Substitutions in a minibinder against a DUF4423 domain-containing protein

A phenylalanine on a helix near the target's N-terminus sits in the middle of this site, with side chains from both binder helices gathered around its ring. The target is a DUF4423 domain-containing protein from Actinomycetes, possibly just one domain of it, and the binder is a 65-residue minibinder. Every structure and every change in binding described here is a computed prediction, and none has been measured.

Target sequence: MVIMSSTIFNSQFENCMRLLVALDKLETAVTATELADADFAATYARHFGLGRTDLHGSTAFVNAIYTQRRSKAHEAIQLLVAHGYAYADHAGDVPRFTISESGAHLVSHVSSSYAQHYQRYVAAALAALRNDTLHLIGVKEEA

Starting binder sequence: NSVLTKFVLDLFIQFLKEAAQEYRDFMKEAKEQGLSKEEVEEFVRQLVQRVKNATGLVEDAMQEN

Predicted complex (target, then binder):
């Protein structure tokens, strides 16, 4: 399997910054799974019916990309908490994450077209996940 | 008044190193596997976009008020 294109948007920097932008936009506490799934769907928003653009391009290898993206997203969430850019709330049955003041400040001037589209798509993705209208388990194409 | 931190700079520098290595690895694999011209062009386009997006985020974080 050629996996070169499936790993090129999955750096620690990219995941940390995308997820920080996501936490800032969402204004609600989210689980790690919710955040990772919303992030993935947002970057392939046309594929998942959330918008007109796949921010990371079209690919036939969505299932392979999903696994790698989810793993790196979980690592990025942990790194953001460790450096004080996000808070982990352990009061419930599973940890939930919110942005810290330092995290919000870091992304306060984000203004690119990419970031604006991502922000809209990640919010739509979370809503769809919470309403059970978006399904990423198995990441199978549903025609 | 810069809010750019060692955290962001270290991650950005590592990203640039990884992007350069990913380009070299991709071009080697593309030649060995005979990837199509379209596949190579798409990879390069995506890589350039990644670098532009990442650079923009760093520039935004360095913005002074």
């Amino acid at each position: 399997m050629v996996i070169m294109s499936s790993t090129i948007f999955n750096s620690q920097f990219e995941n940390c910054m995308r997820l920080l932008v996501a936490l800032d936009k969402l204004e609600t506490a989210v689980t790690a799974t919710e955040l990772a799934d919303a992030d993935f769907a947002a970057t392939y928003a046309r594929h998942f019916g959330l918008g007109r653009t796949d921010l990371h391009g079209s690919t036939a290898f969505v299932n392979a990309i999903y696994t790698q993206r989810r793993s790196k997203a979980h690592e990025a969430i942990q790194l953001l908490v460790a450096h004080g850019y996000a808070y982990a709330d352990h009061a419930g049955d599973v940890p939930r994450f919110t942005i810290s003041e330092s995290g919000a400040h870091l992304v306060s001037h984000v203004s690119s077209s990419y970031a604006q589209h991502y922000q809209r798509y990640v919010a739509a993705a979370l809503a769809a996940l919470r309403n059970d209208t978006l399904h990423l388990i198995g990441v199978k194409e549903e025609a | 008044n810069s809010v750019l931190t060692k955290f962001v700079l270290d991650l950005f520098i590592q990203f640039l190193k990884e992007a350069a290595q990913e380009y070299r690895d991709f071009m080697k694999e593309a030649k060995e596997q005979g990837l199509s011209k379209e596949e190579v062009e798409e990879f390069v386009r995506q890589l350039v976009q990644r670098v532009k997006n990442a650079t923009g985020l760093v520039e935004d974080a360095m913005q002074e008020n």

Each step modifies the best design so far, the incumbent, and is compared with it. Substitutions are always in the binder.

Step 1, L11F+F15Y, gives far lower predicted affinity. In the starting binder's first helix, Leu11 rests against target Gln12, Phe13, Cys16 and Leu79, while Phe15 meets target Phe13 and Glu14. The variant cannot be placed reliably on the target, so there are no new contacts to read. Crowding around Phe13 is plausible, but neither substitution can be singled out. The starting design stays.

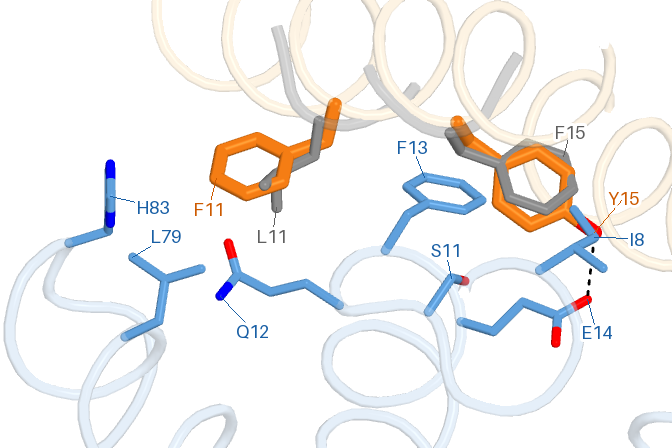
L11F+F15Y near target Gln12, Phe13, Glu14 and Leu79, with old side chains gray, new ones orange and target residues blue. Throughout, dashed lines are the polar contacts of just the one model drawn; only those that persist from model to model count as bonds in the text.

Step 2 is T5P, which outperforms the start in silico. Binder Thr5, in the loop before the first helix, has no consistent partner, whereas proline lies against target Leu106. Its rigid, nonpolar ring probably suits that leucine better than a hydroxyl group does. Although binder Leu11 loses target Leu79 and binder Glu29 loses target Met4, T5P is carried forward.

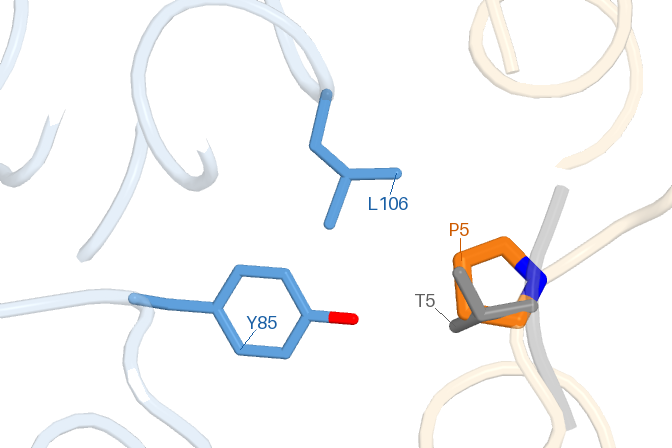
T5P with target Tyr85 and Leu106.

In step 3, E64A leaves predicted affinity about the same. Glu64, in the binder's tail, only grazes target His109. Alanine touches target Leu106 and makes a backbone hydrogen bond to His105, while binder Asp60 gains hydrogen bonds to target Ser111 and Ser112. These additions bring no clear benefit, and the substitution is not kept.

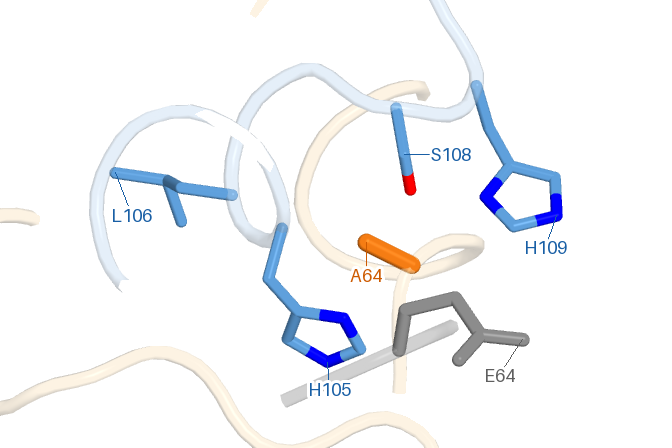
E64A beside target His105, Leu106 and His109.

Step 4, L47Y, comes out roughly level with the incumbent. Neither side chain at this second-helix position holds a steady contact with the target in these models, which fits the result. Gains elsewhere, such as binder Leu57 reaching target Tyr114, make no evident difference, and Leu47 stays.

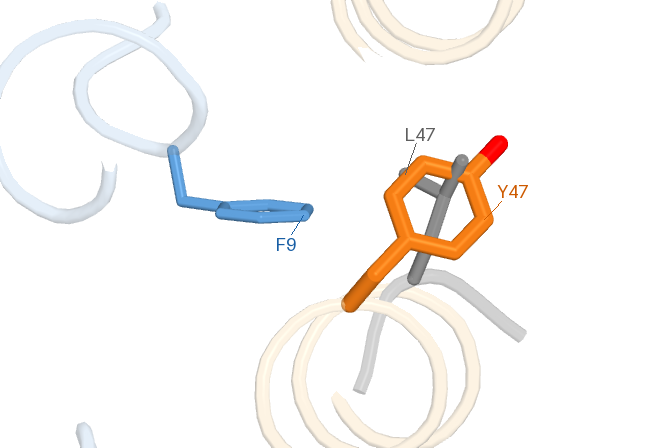
L47Y with target Phe9.

With E22F in step 5, predicted affinity is essentially unchanged. Glu22, on the binder's first helix, hydrogen-bonds to target Ser5 and touches Phe9. Phenylalanine keeps only Phe9, which binder Leu47 now also meets. This looks like an even trade of polar for nonpolar contact, and the incumbent stands.

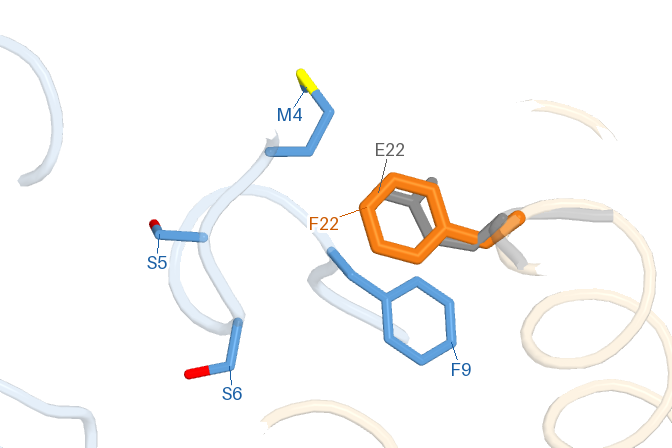
E22F near target Met4, Ser5, Ser6 and Phe9.

Step 6, F7Q+E39Y, underperforms heavily in silico. Phe7, early in the binder's first helix, covers target Leu79, His83 and Tyr85, but glutamine retains only His83. On the second helix, Tyr39 hydrogen-bonds to the backbone of target Val2, where Glu39 had no regular contact. Uncovering a largely hydrophobic patch is the likelier cost, though the substitutions are not separated. Both are dropped.

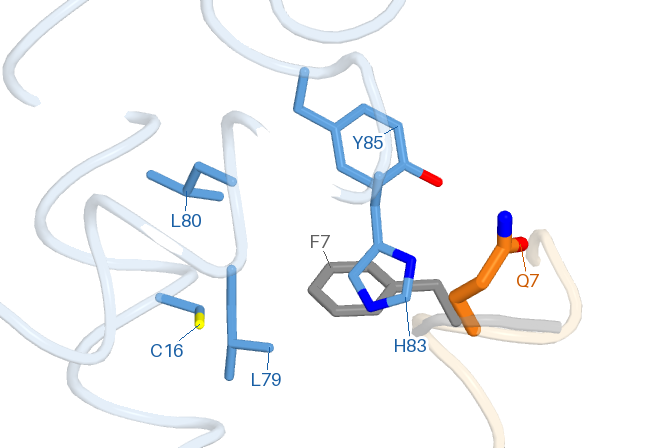
F7Q with target Cys16, Leu79, Leu80, His83 and Tyr85.

Step 7 brings P5V+E39P, and predicted affinity is much lower. Valine gives up the contact between binder Pro5 and target Leu106. Binder position 39 stays off the target before and after, but a proline there removes a backbone hydrogen-bond donor and may disturb the second helix. Either or both could be responsible, and neither is kept.

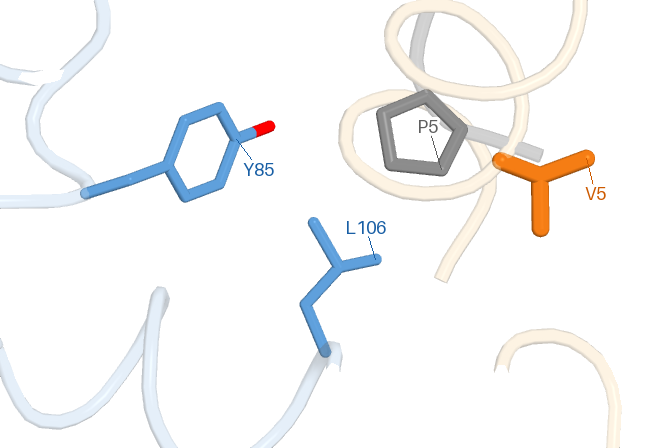
P5V beside target Tyr85 and Leu106.

In step 8, L35A+A61M has higher predicted affinity. Binder Ala61, late in the second helix, touches target Leu106, and methionine keeps that contact while extending to target Met17. A long, flexible, nonpolar side chain seems well suited to bridging these two target helices. Position 35, in the binder's connecting loop, has no lasting target contact in either form, so Met61 is the more obvious explanation, though it is not tested alone. Both substitutions join the incumbent.

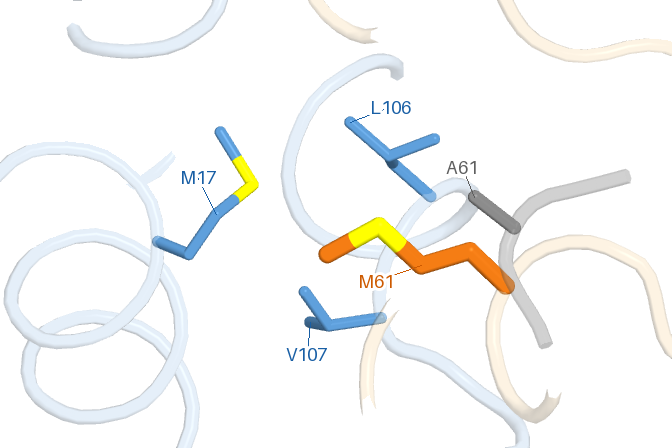
A61M with target Met17, Leu106 and Val107.

Step 9, L11Y+F15Y, underperforms by a wide margin in silico. Binder Tyr11 exchanges leucine's contact with target Cys16 for Leu79, while binder Phe7 loses target Leu79 and Leu80, as though displaced by its larger neighbor. Binder Tyr15 keeps the old partners and adds target Ser11 and a hydrogen bond to Glu14. Excess bulk at either position could outweigh that bond, and the pair is discarded.

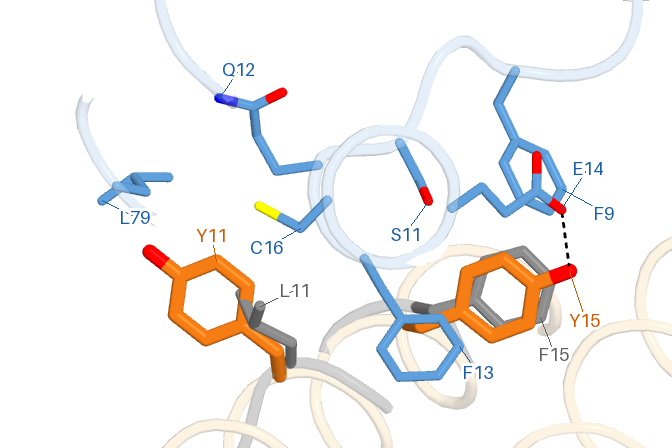
L11Y+F15Y among target Ser11, Phe13, Glu14, Cys16 and Leu79.

Step 10 is F15W alone, with far lower predicted affinity. Tryptophan still meets target Phe13 and Glu14, and it adds Ser11 and a hydrogen bond to Glu14. The contacts do not explain the loss, although the larger ring may fit poorly here. Binder Phe15 stays.

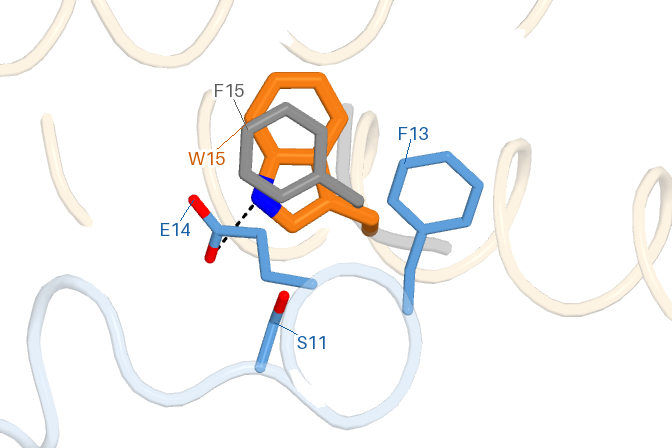
F15W with target Ser11, Phe13 and Glu14.

F15V, in step 11, also underperforms sharply in silico. Valine keeps target Phe13 but no longer reaches Glu14. It is short and beta-branched, so it probably fills the space less well and supports the helix less well. The incumbent is unchanged.

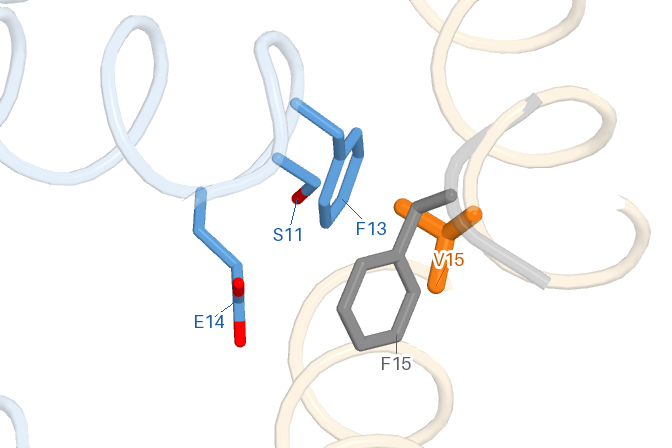
F15V with target Ser11, Phe13 and Glu14.

Step 12, Q33G+R50D, makes little difference to predicted affinity. Arg50, on the binder's second helix, forms a salt bridge with target Glu14 and hydrogen-bonds to the backbone of Ile8 and Phe9. Aspartate still bonds to the Phe9 backbone but puts a negative charge near Glu14. Binder Gly33 just brushes target Met1, where glutamine had no stable contact. New contacts from binder Glu22, Phe43 and Gln46 to target Thr7 and Ile8 may offset the lost salt bridge. Neither substitution is carried forward.

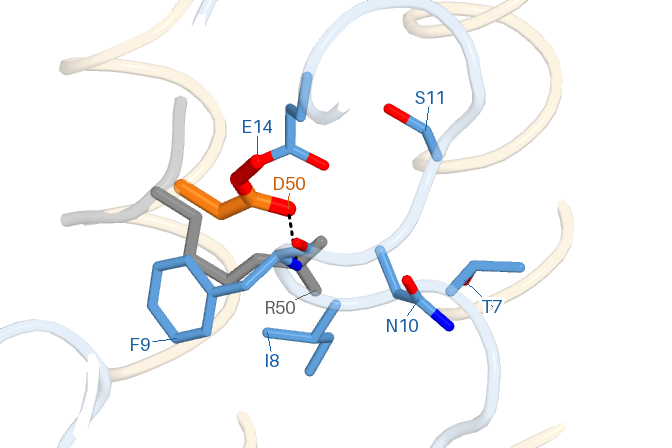
R50D near target Ile8, Phe9 and Glu14.

In step 13, A54G+D60V lowers predicted affinity. Both positions are on the binder's second helix. Ala54 sits against target Phe13, which glycine hardly reaches. Binder Asp60 hydrogen-bonds to the backbone of target Ser111 and Ser112, whereas valine cannot make those bonds and touches only His109. Each loss is a plausible cause, and the pair is rejected.

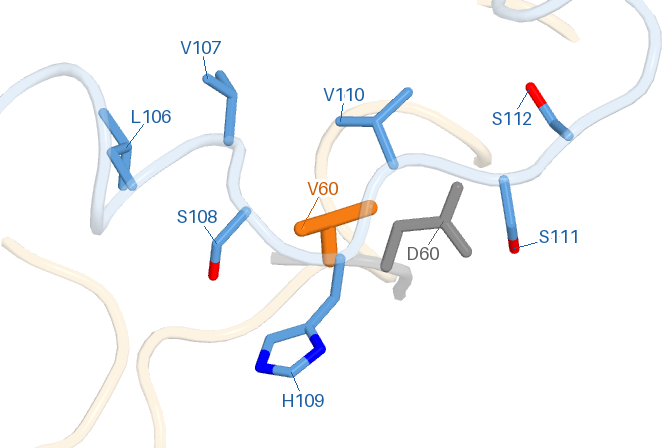
D60V beside target His109, Val110, Ser111 and Ser112.

Step 14, L11A, underperforms the incumbent in silico. Alanine holds on to target Phe13 but loses Gln12 and Cys16, and binder Phe7 comes away from target Leu79 and Leu80. Leucine appears both to fill this space and to help seat the neighboring ring, and it is retained.

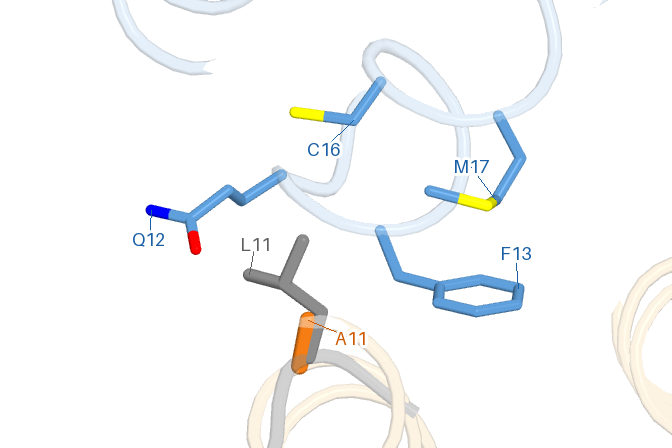
L11A with target Gln12, Phe13 and Cys16.

For step 15, L47P+E64D, predicted affinity is lower. Binder Leu47 only skims target Phe9, and proline meets Ile8 instead. Binder Asp64 lies closer against target His109 than glutamate does and hydrogen-bonds to His105. These contacts do not account for the drop, so a proline in the middle of the second helix is the natural suspect. Neither substitution is kept.

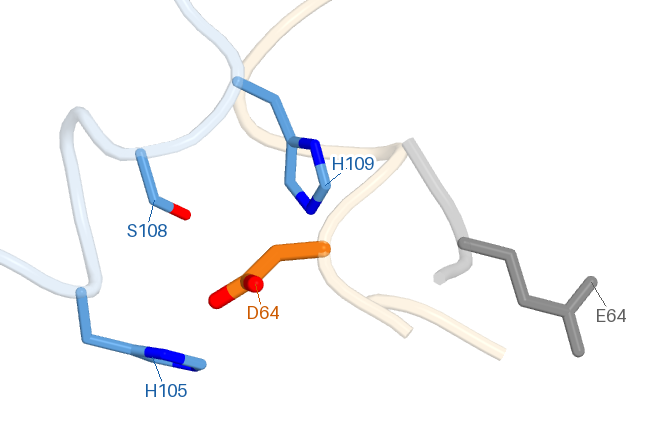
E64D near target His105 and His109, with the old binder laid onto the new pose.

Step 16 is A54L, and predicted affinity falls steeply. Leucine keeps alanine's contact with target Phe13 and extends to Glu14. The likely trouble is space, since a larger side chain where a methyl group already meets the ring could hold the helix away from the target. Binder Ala54 stays.

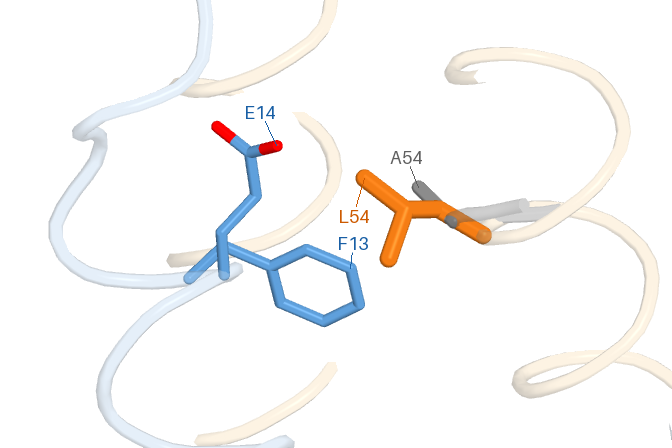
A54L with target Phe13 and Glu14.

In step 17, E22F outperforms the incumbent in silico. Here binder Glu22 touches only target Ile8, while phenylalanine lies against Met4, Ser6 and Phe9. The same substitution is neutral in step 5, before L35A+A61M, where it costs a hydrogen bond and reaches only Phe9. The target's N-terminal segment seems to sit differently in this background and offer the ring more surface. E22F is carried forward.

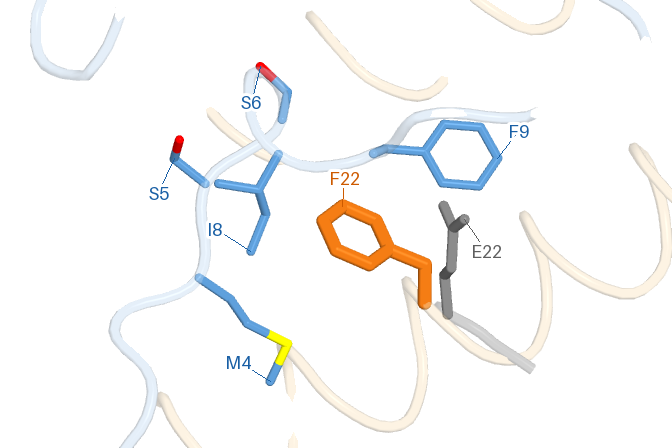
E22F among target Met4, Ser6, Ile8 and Phe9.

Step 18, F7Y+F15L, leaves predicted affinity about where it was. Binder Leu15 keeps the phenylalanine's partners, target Phe9, Ser11, Phe13 and Glu14, which suggests it is an adequate stand-in. Binder Tyr7 retains target His83 but loses Cys16, Leu79, Leu80 and Tyr85, and the contacts do not show why that costs so little. The incumbent stands.

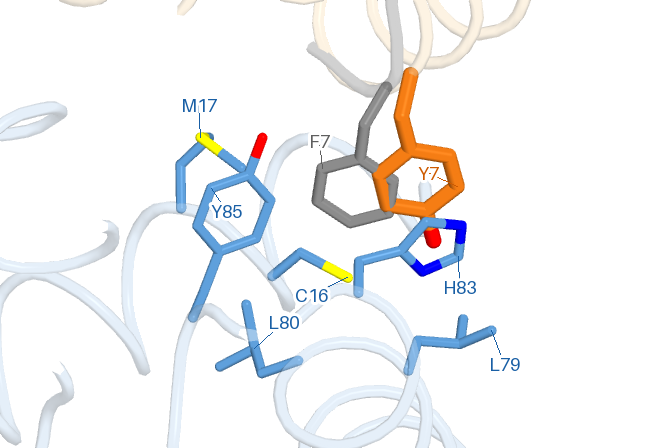
F7Y with target Cys16, Leu79, Leu80, His83 and Tyr85.

The best design overall carries T5P+E22F+L35A+A61M. Its predicted affinity is far higher than that of the start, and its interface is modelled with confidence.

Final binder sequence: NSVLPKFVLDLFIQFLKEAAQFYRDFMKEAKEQGASKEEVEEFVRQLVQRVKNATGLVEDMMQEN

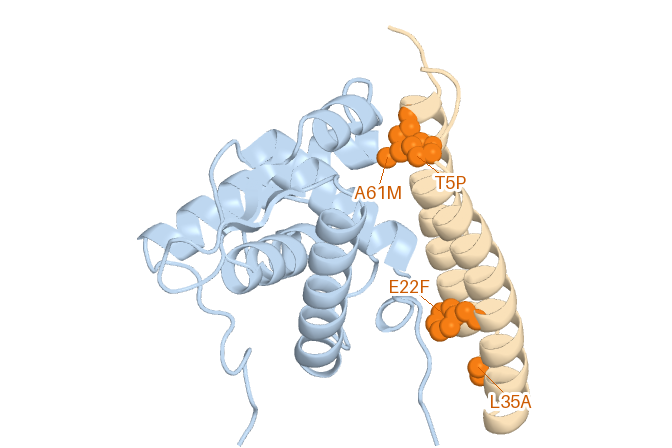
The final complex, with the target pale blue, the binder pale orange and the side chains that differ from the start as orange spheres.

The predictions favor a closely fitted nonpolar socket around target Phe13, built from binder Leu11, Phe12, Phe15, Ala54 and Val58. Size matters here. Leucine does best among the residues tried at position 11, and alanine at 54. Position 15 suits phenylalanine, with leucine apparently tolerated alongside F7Y.

Around that core, the models favor Pro5 against target Leu106, Met61 between target Met17 and Leu106, and Phe22 where it can reach target Met4 and Ser6 as well as Phe9. An aromatic ring seems preferable at binder position 7, facing target His83. Among the binder's polar residues, Asp60 looks worth keeping for its hydrogen bonding to the target backbone at Ser111, though that evidence comes from a paired substitution. The Arg50 salt bridge appears less essential.

The predictions argue against tryptophan or valine at binder position 15, alanine at 11, leucine at 54, an aromatic at 11 combined with Tyr15, and probably proline within the second helix. Near target Phe13, they favor a side chain of fitting size over one that adds a hydrogen bond.